# Reshaping an antibody's interface with ZapA

The starting design is an antibody Fv set against the bacterial cell division protein ZapA, covering a loop and the helical surface beside it. Predicted structures and assessments of their interfaces underlie every outcome here, so nothing is measured.

ZapA: MRSFNLKILGTEVSFKSEADHDTVERAKTLVEERYETLYSPGMPISKEKLLTFLVLGLADDYLQTAEKLQALEERLQRLTMRVEGCTEDPAAPQE

Starting Fv: VH: QVQLQQSGPGLVKPSQTLSLTCAISGDSVSSSGVFWNWIRQSPSRGLEWLGRILYLERWFNDYALSVKSRITINPDTSKNQFSLQLNSVTPEDTAVYYCARLEWRENSASAIWGQGTLVTVSS VL: DIQMTQSPSSLSASVGDRVTITCRASQTVEKLLAWYQQKPGKAPKLLIYAATSLQSGVPSRFSGSGSGTDFTLTISSLQPEDFATYYCQQFYDGGTFGQGTKVEIK

Structure prediction before any mutation:
């Protein structure tokens, strides 16, 4: 369990996690880069509302990625079964 | 030279759906960080903000609480427009309706309004 | 929704007078507030954005002040062309307007 103290989007946070430093740093970078694609200085929107949009976008990305991962795992299972059924011609020539 | 041109019927019967369209020239409805608003005005209530949409990687919308159950604002990127639909109208929805493009930057702002459309809700 | 309360609802003043209109939010809107002028038959015209920033082309007799919940539009020396209704609009959450202040010139 590691302790982390970092500043993200102007807010200081402290927490403990089993994640390594690289994982936390990549998560911070992702959040900050996405925020900069959403925000232009002077926009008439509260930081609170903009962060809400950011969180929803990340949650949606997570859900779609989870669905794609499941579909890929199912496709790999089907391919594995076909390879196990096809024992005599593993590398057919390509033109 | 962004311009907003409104269209839609001026008379709607009670319980029906009010539908208006705002055509955009000189800008894209999907321009990042630009607020596309519908606002109405009546003598009894003055200016009333109904809702907005904006594009920030995804489409987001905000609707006024008073109309949230009845309102929809949609972009149409292929026609470069955005629309207002307000369901189940009553005579209290009679007003001049405006679309508006609102954009602030650090040291500048732009507020561009459509020409206004009087919508009367009457039998 | 954030309620915006303008005060007064109407006023009469003479040319040259200093006019002050206030707008109070039901919760903080930071500096995410605009002021508009509207003349009969016309769409509103932006005067002030970000609570204090004067819009291009607006005379310098107009000024905005405030932050958080209390905001003021000031016309330092009222002119005959300033007869209009004035509105504030907040952008912190949604975009609600105040109910308007009608300024009449004697």
């Amino acid at each position: 369990m590691r302790s982390f103290n970092l500043k993200i989007l102007g807010t200081e946070v402290s927490f403990k996690s089993e994640a390594d430093h690289d994982t936390v740093e990549r998560a911070k970078t992702l959040v900050e880069e996405r925020y900069e694609t959403l925000y232009s200085p002077g926009m008439p929107i509260s930081k609170e509302k903009l962060l809400t949009f950011l969180v929803l976008g990340l949650a949606d990305d997570y859900l779609q990625t989870a669905e794609k991962l499941q579909a890929l795992e199912e496709r790999l299972q089907r391919l594995t079964m076909r390879v196990e059924g096809c024992t005599e011609d593993p590398a057919a020539p390509q033109e | 030279q962004v311009q907003l041109q409104q269209s839609g019927p001026g008379l709607v019967k009670p319980s029906q759906t009010l539908s208006l369209t705002c055509a955009i020239s000189g800008d894209s409805v999907s321009s990042s960080g630009v607020f596309w608003n519908w606002i109405r005005q009546s003598p009894s209530r003055g200016l009333e903000w109904l809702g907005r949409i904006l594009y920030l990687e995804r489409w987001f919308n905000d609707y006024a609480l008073s109309v949230k159950s009845r309102i929809t604002i949609n972009p149409d990127t292929s026609k470069n427009q955005f629309s207002l639909q307000l369901n189940s109208v009553t005579p209290e929805d009679t007003a001049v309706y405006y679309c508006a493009r609102l954009e602030w930057r650090e040291n500048s702002a732009s507020a561009i309004w459509g020409q206004g459309t009087l919508v009367t809700v009457s039998s | 929704d954030i309620q915006m309360t303008q005060s007064p609802s109407s006023l009469s003043a003479s040319v040259g007078d200093r006019v002050t209109i206030t707008c109070r939010a039901s919760q903080t809107v930071e500096k995410l507030l605009a002021w508009y002028q509207q003349k009969p038959g016309k769409a509103p015209k932006l005067l002030i954005y970000a609570a204090t920033s004067l819009q291009s082309g607006v005379p310098s007799r107009f000024s905005g002040s405030g932050s958080g919940t209390d905001f003021t539009l000031t016309i330092s020396s009222l002119q005959p062309e300033d007869f209009a209704t004035y509105y504030c609009q907040q952008f912190y959450d949604g975009g609600t307007f105040g109910q308007g202040t009608k300024v009449e010139i004697k």

Numbering runs sequentially along each chain, and residues without a heavy-chain or light-chain label belong to ZapA.

The loop from P41 to S46 meets heavy-chain F35, W104 and E106 and light-chain L32, F91 and Y92. Heavy-chain L54, L56 and F60 cover a hydrophobic patch formed by L38, M43 and F53. Salt bridges link heavy-chain E57 to R34, heavy-chain R58 to D60 and D61, and both heavy-chain D62 and light-chain D93 to K49.

Each mutant is built from, and compared with, the incumbent: the best design so far.

## Heavy-chain E57W

What happens when this CDR-H2 glutamate becomes tryptophan? The mutant ranks worse. Glutamate forms a salt bridge with R34 and a hydrogen bond with T37. Tryptophan gives up both, keeping the packing on R34 and L38 and reaching ZapA's L54 and G57. A bulky ring seems a poor trade at this partly polar site.

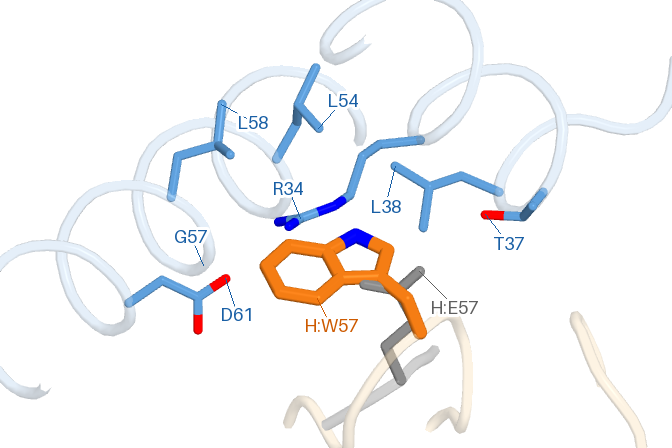
Heavy-chain E57W near ZapA's R34, T37 and L38, with the old side chain gray, the new one orange and target residues blue. Dashes in these pictures mark polar contacts in a single prediction; some don't hold up in repeat predictions, and the text doesn't count them.

## Heavy-chain L56G

And if the neighboring leucine loses its side chain? Predicted binding tightens, and this becomes the incumbent. Leucine lies against L38, M43 and F53, whereas glycine only grazes T37 and L38. However, heavy-chain L54 now reaches M43, and heavy-chain R52 hydrogen-bonds to the P44 backbone. Less bulk, or a more flexible backbone, may let CDR-H2 settle better.

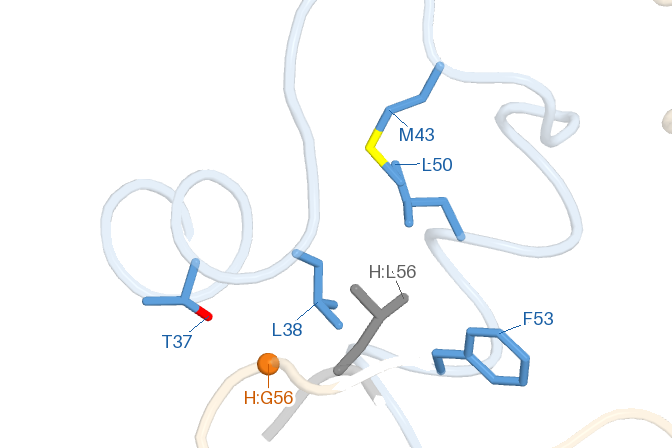
Heavy-chain L56G beside ZapA's T37, L38, M43 and F53.

## Heavy-chain L54E

How does glutamate fare at this CDR-H2 position? The mutant ranks far lower. Leucine sits on L38, M43 and F53, and with glutamate the model cannot place the antibody reliably. There are no trustworthy new contacts to read, but burying a charge against hydrophobic side chains is a likely problem.

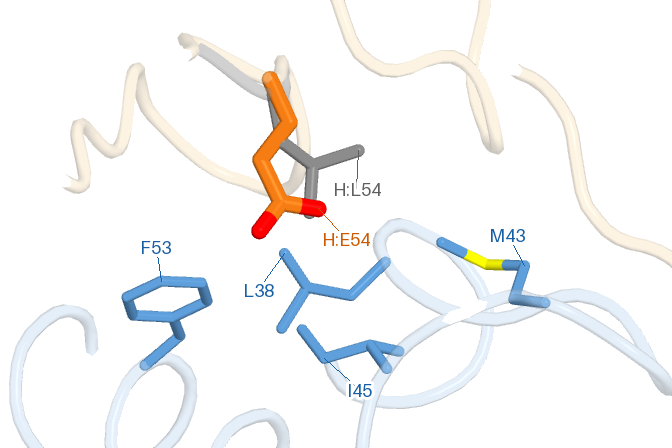
Heavy-chain L54E overlaid on the incumbent's pose, with ZapA's L38, M43, I45 and F53.

## Heavy-chain F35Y+R105S

What about tyrosine in CDR-H1 together with serine in CDR-H3? The pair is expected to make a weaker binder. Tyrosine keeps phenylalanine's contacts with M43 and I45 but loses P44, while serine, like arginine, merely brushes P41 and G42. Heavy-chain W104 gains a backbone hydrogen bond with M43, and heavy-chain R52 loses its bond to P44. The added hydroxyl may disturb the packing, though neither swap is tested alone.

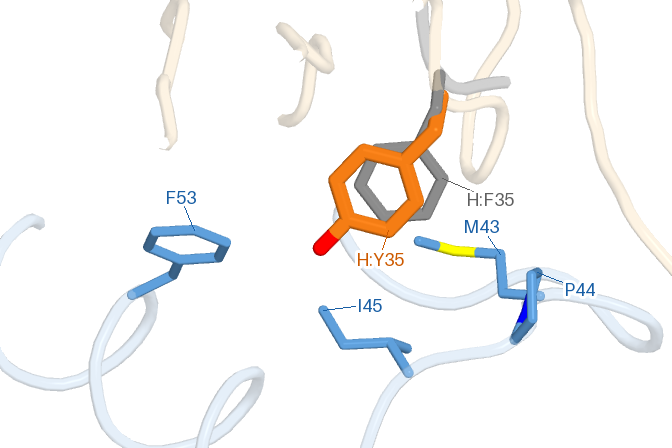
Heavy-chain F35Y among ZapA's M43, P44, I45 and F53.

## Heavy-chain R52S

Does shortening this CDR-H2 arginine matter? The ranking hardly moves, so the incumbent stays. Serine loses the hydrogen bond to the P44 backbone and finds no lasting contact. Heavy-chain L102 and light-chain L32 now rest on P44, which may compensate.

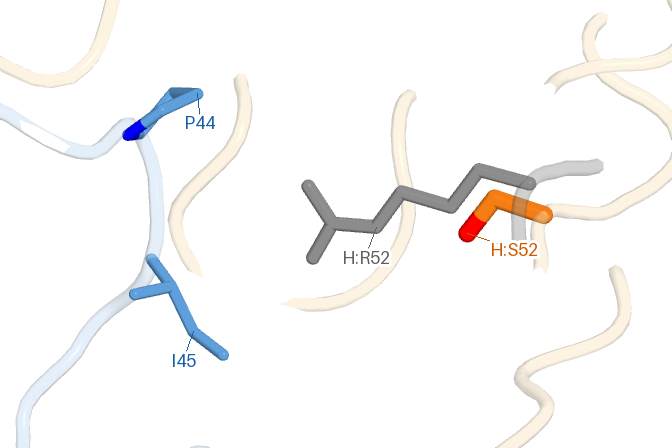
Heavy-chain R52S near ZapA's P44 and I45.

## Heavy-chain R58H + light-chain Y92I

What comes of changing CDR-H2 and CDR-L3 together? The mutant ranks about level and is set aside. Histidine trades arginine's salt bridge with D60 for a hydrogen bond to D61, and packs on G57 and D60. Isoleucine still touches S46 but lacks tyrosine's hydrogen bonds to S46 and E48. Either swap could be masking the other's effect.

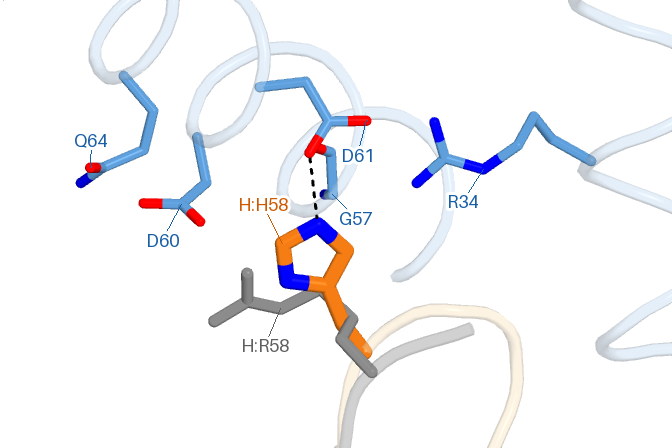
Heavy-chain R58H near ZapA's R34, G57, D60 and D61.

## Heavy-chain S32Q+L54I

How do glutamine in CDR-H1 and isoleucine in CDR-H2 combine? The mutant ranks higher, and both swaps carry forward. Serine scarcely reaches ZapA, whereas the longer glutamine rests on T37. Isoleucine keeps leucine's contacts with L38 and F53 and drops M43, while heavy-chain R105 comes to lie against S40. Extra reach or a better hydrophobic fit could be responsible, and the two cannot be separated.

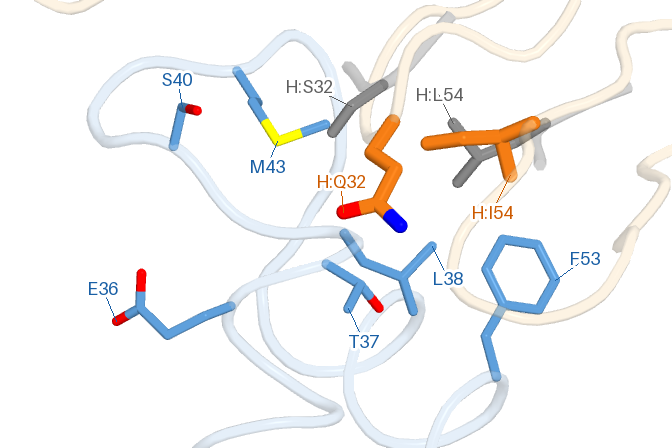
Heavy-chain S32Q+L54I with ZapA's T37, L38, S40, M43 and F53.

## Heavy-chain R58Q

What does neutral glutamine do in place of this arginine? By the model, the mutant is less likely to bind. Arginine packs on G57 and D60 and forms salt bridges with D60 and D61, despite lying near the positive R34. Glutamine offers only hydrogen bonds to R34 and D60. These apparently cannot replace the charge pairing and packing.

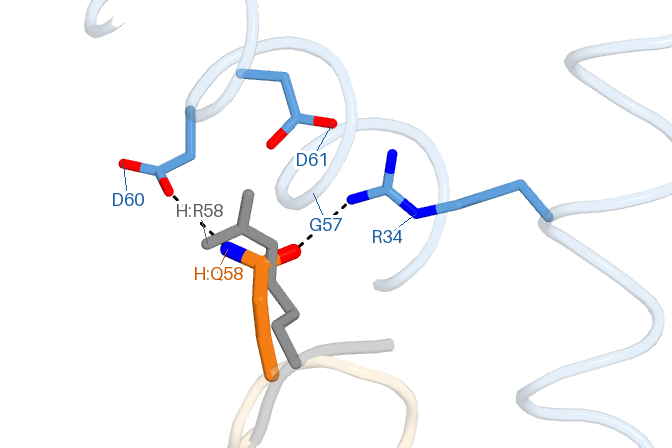
Heavy-chain R58Q beside ZapA's R34, G57, D60 and D61.

## Heavy-chain N61Q

Does a longer amide change anything at this CDR-H2 position? The ranking is essentially unchanged. Both side chains only skim F53, so the extra carbon probably has little to act on. The incumbent remains.

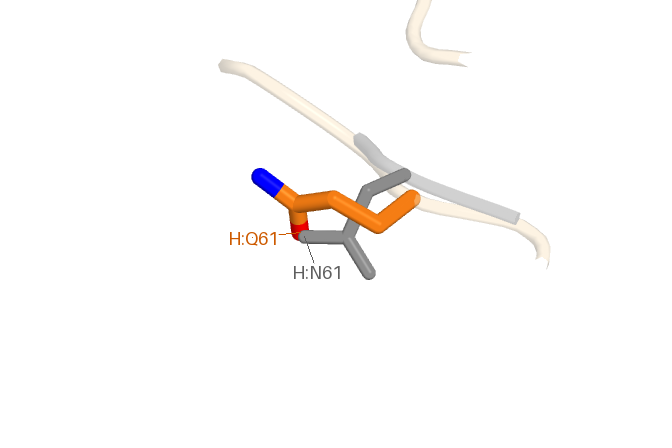
Heavy-chain N61Q, with no target residue close enough to be drawn.

## Heavy-chain E57N

What if this glutamate becomes a small, neutral amide? Predicted binding stays about the same, and the swap is not kept. Asparagine loses the salt bridge with R34 but still packs there, and a backbone hydrogen bond to T37 appears. Alongside the tryptophan result, this suggests that modest size or polarity matters more than charge.

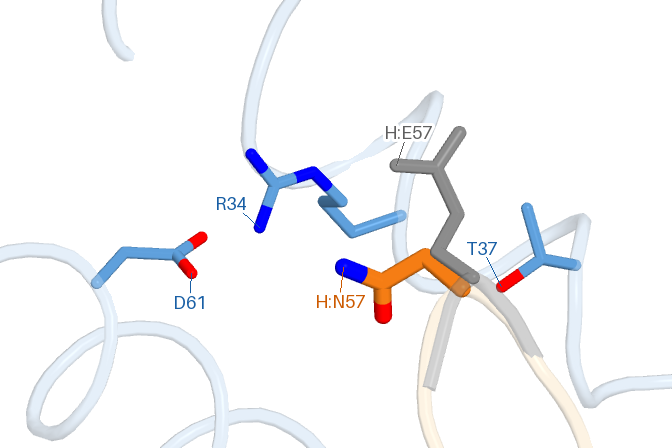
Heavy-chain E57N near ZapA's R34, T37 and D61.

## Light-chain L32I

How does leucine's isomer sit in CDR-L1? It ranks on a par with the incumbent, which stays. Packing shifts from I45 and S46 to P44 and S46, so a similarly sized hydrophobic side chain seems to cover the loop about as well.

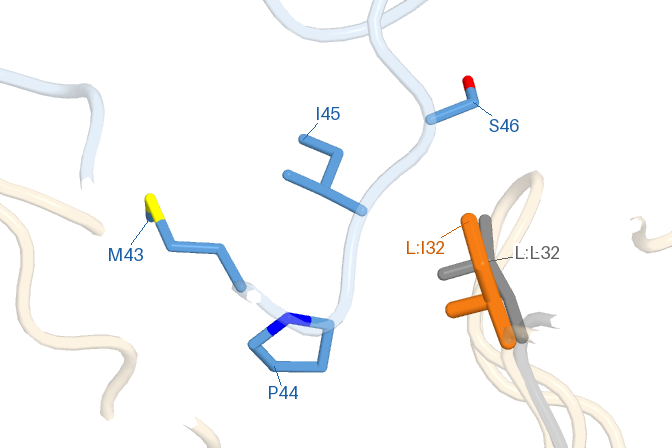
Light-chain L32I against ZapA's M43, P44, I45 and S46.

## Light-chain Y92H

What follows when this CDR-L3 tyrosine becomes histidine? The mutant ranks neither better nor worse, and tyrosine stays. Histidine preserves the packing and backbone hydrogen bond at S46 but loses the hydrogen bond to E48, which therefore looks dispensable.

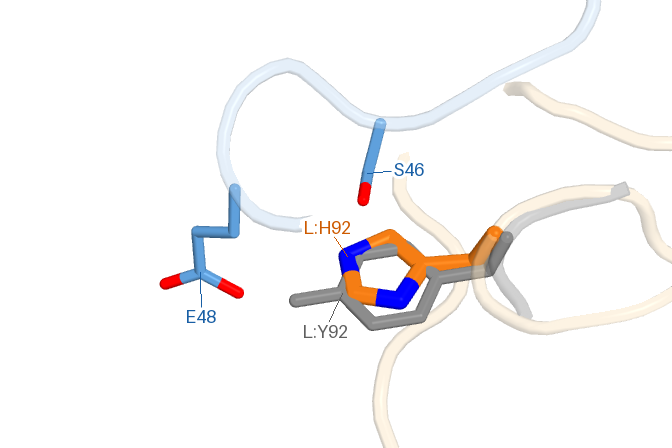
Light-chain Y92H beside ZapA's S46 and E48.

## Light-chain L32A

And alanine in place of the CDR-L1 leucine? The mutant is predicted to bind more weakly. Alanine touches only P44, leaving I45 and S46, and across the interface heavy-chain I54 loses L38. Since isoleucine also gives up I45 without penalty, lost bulk and lost cover over S46 are the likelier causes.

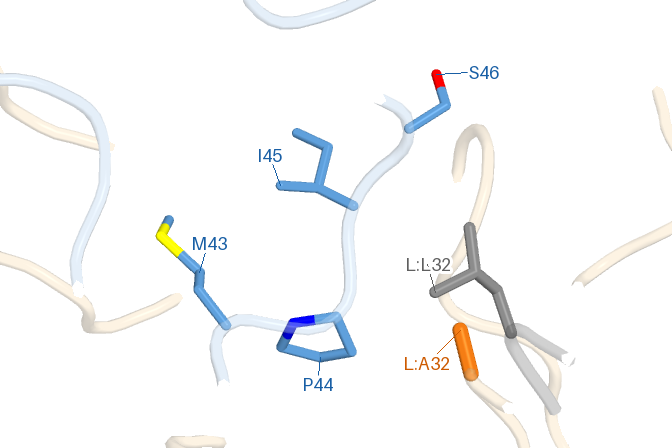
Light-chain L32A facing ZapA's M43, P44, I45 and S46.

## Heavy-chain W104F

How does a smaller aromatic ring do in CDR-H3? It ranks lower. Tryptophan and phenylalanine both pack on P44, so the contacts do not explain the drop. Tryptophan's broader face may simply cover the proline better.

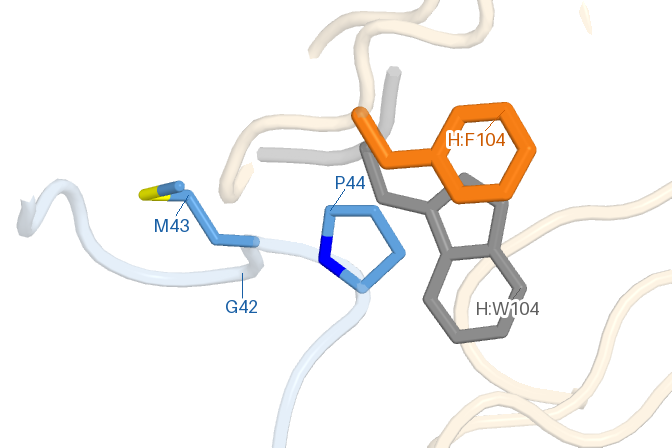
Heavy-chain W104F near ZapA's G42, M43 and P44.

## Heavy-chain R58K

What changes when lysine supplies the positive charge in CDR-H2? This mutant ranks better and becomes the incumbent. Lysine retains the packing on G57 and D60 and the salt bridges with D60 and D61, without sitting close to R34. Heavy-chain E57 loses its salt bridge to R34. Reduced repulsion may help, although the same like-charge contact disappears with heavy-chain N61Q and light-chain L32I for no gain, so lysine's slimmer tip may also matter.

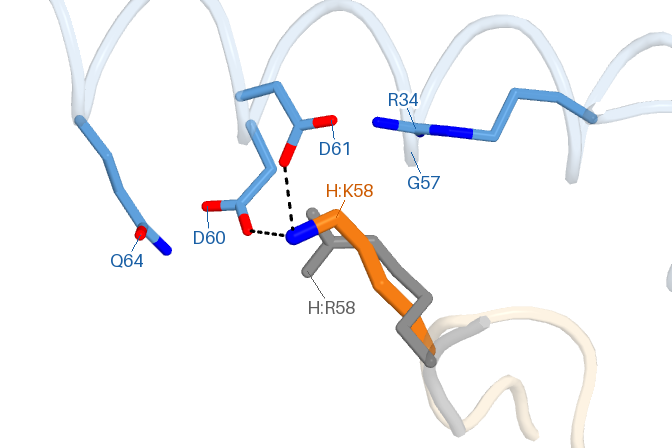
Heavy-chain R58K with ZapA's R34, G57, D60, D61 and Q64.

## What ZapA wants from a binder

The best design carries heavy-chain S32Q+L54I+L56G+R58K. It ranks far better than the start, though confidence in its predicted interface is only moderate.

Final Fv: VH: QVQLQQSGPGLVKPSQTLSLTCAISGDSVSSQGVFWNWIRQSPSRGLEWLGRIIYGEKWFNDYALSVKSRITINPDTSKNQFSLQLNSVTPEDTAVYYCARLEWRENSASAIWGQGTLVTVSS VL: DIQMTQSPSSLSASVGDRVTITCRASQTVEKLLAWYQQKPGKAPKLLIYAATSLQSGVPSRFSGSGSGTDFTLTISSLQPEDFATYYCQQFYDGGTFGQGTKVEIK

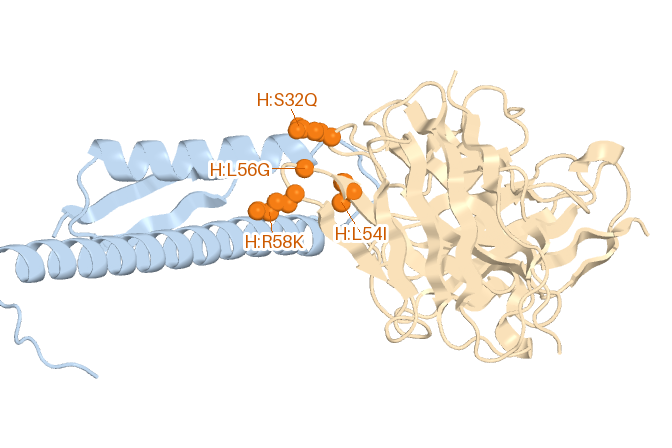
The final complex, with ZapA pale blue, the antibody pale orange and side chains that differ from the start as orange spheres.

On the L38 and F53 patch, the predictions favor a hydrophobic side chain at heavy-chain 54, with glycine over leucine at heavy-chain 56. Facing D60 and D61, they favor lysine at heavy-chain 58. Over the loop, they prefer tryptophan at heavy-chain 104 and leucine or isoleucine at light-chain 32.

Heavy-chain Q32 and F35 also belong to the best interface, though swaps there are only tested in pairs. Heavy-chain F60, D62 and E106 and light-chain F91 and D93 make contacts in both the starting and final designs but are never varied. Heavy-chain 52 and 61 and light-chain 92 tolerate the swaps tried, and heavy-chain 57 accepts glutamate or asparagine.

The predictions argue against tryptophan at heavy-chain 57, glutamine at heavy-chain 58, smaller side chains at heavy-chain 104 or light-chain 32 and, most strongly, a negative charge at heavy-chain 54, on the hydrophobic patch.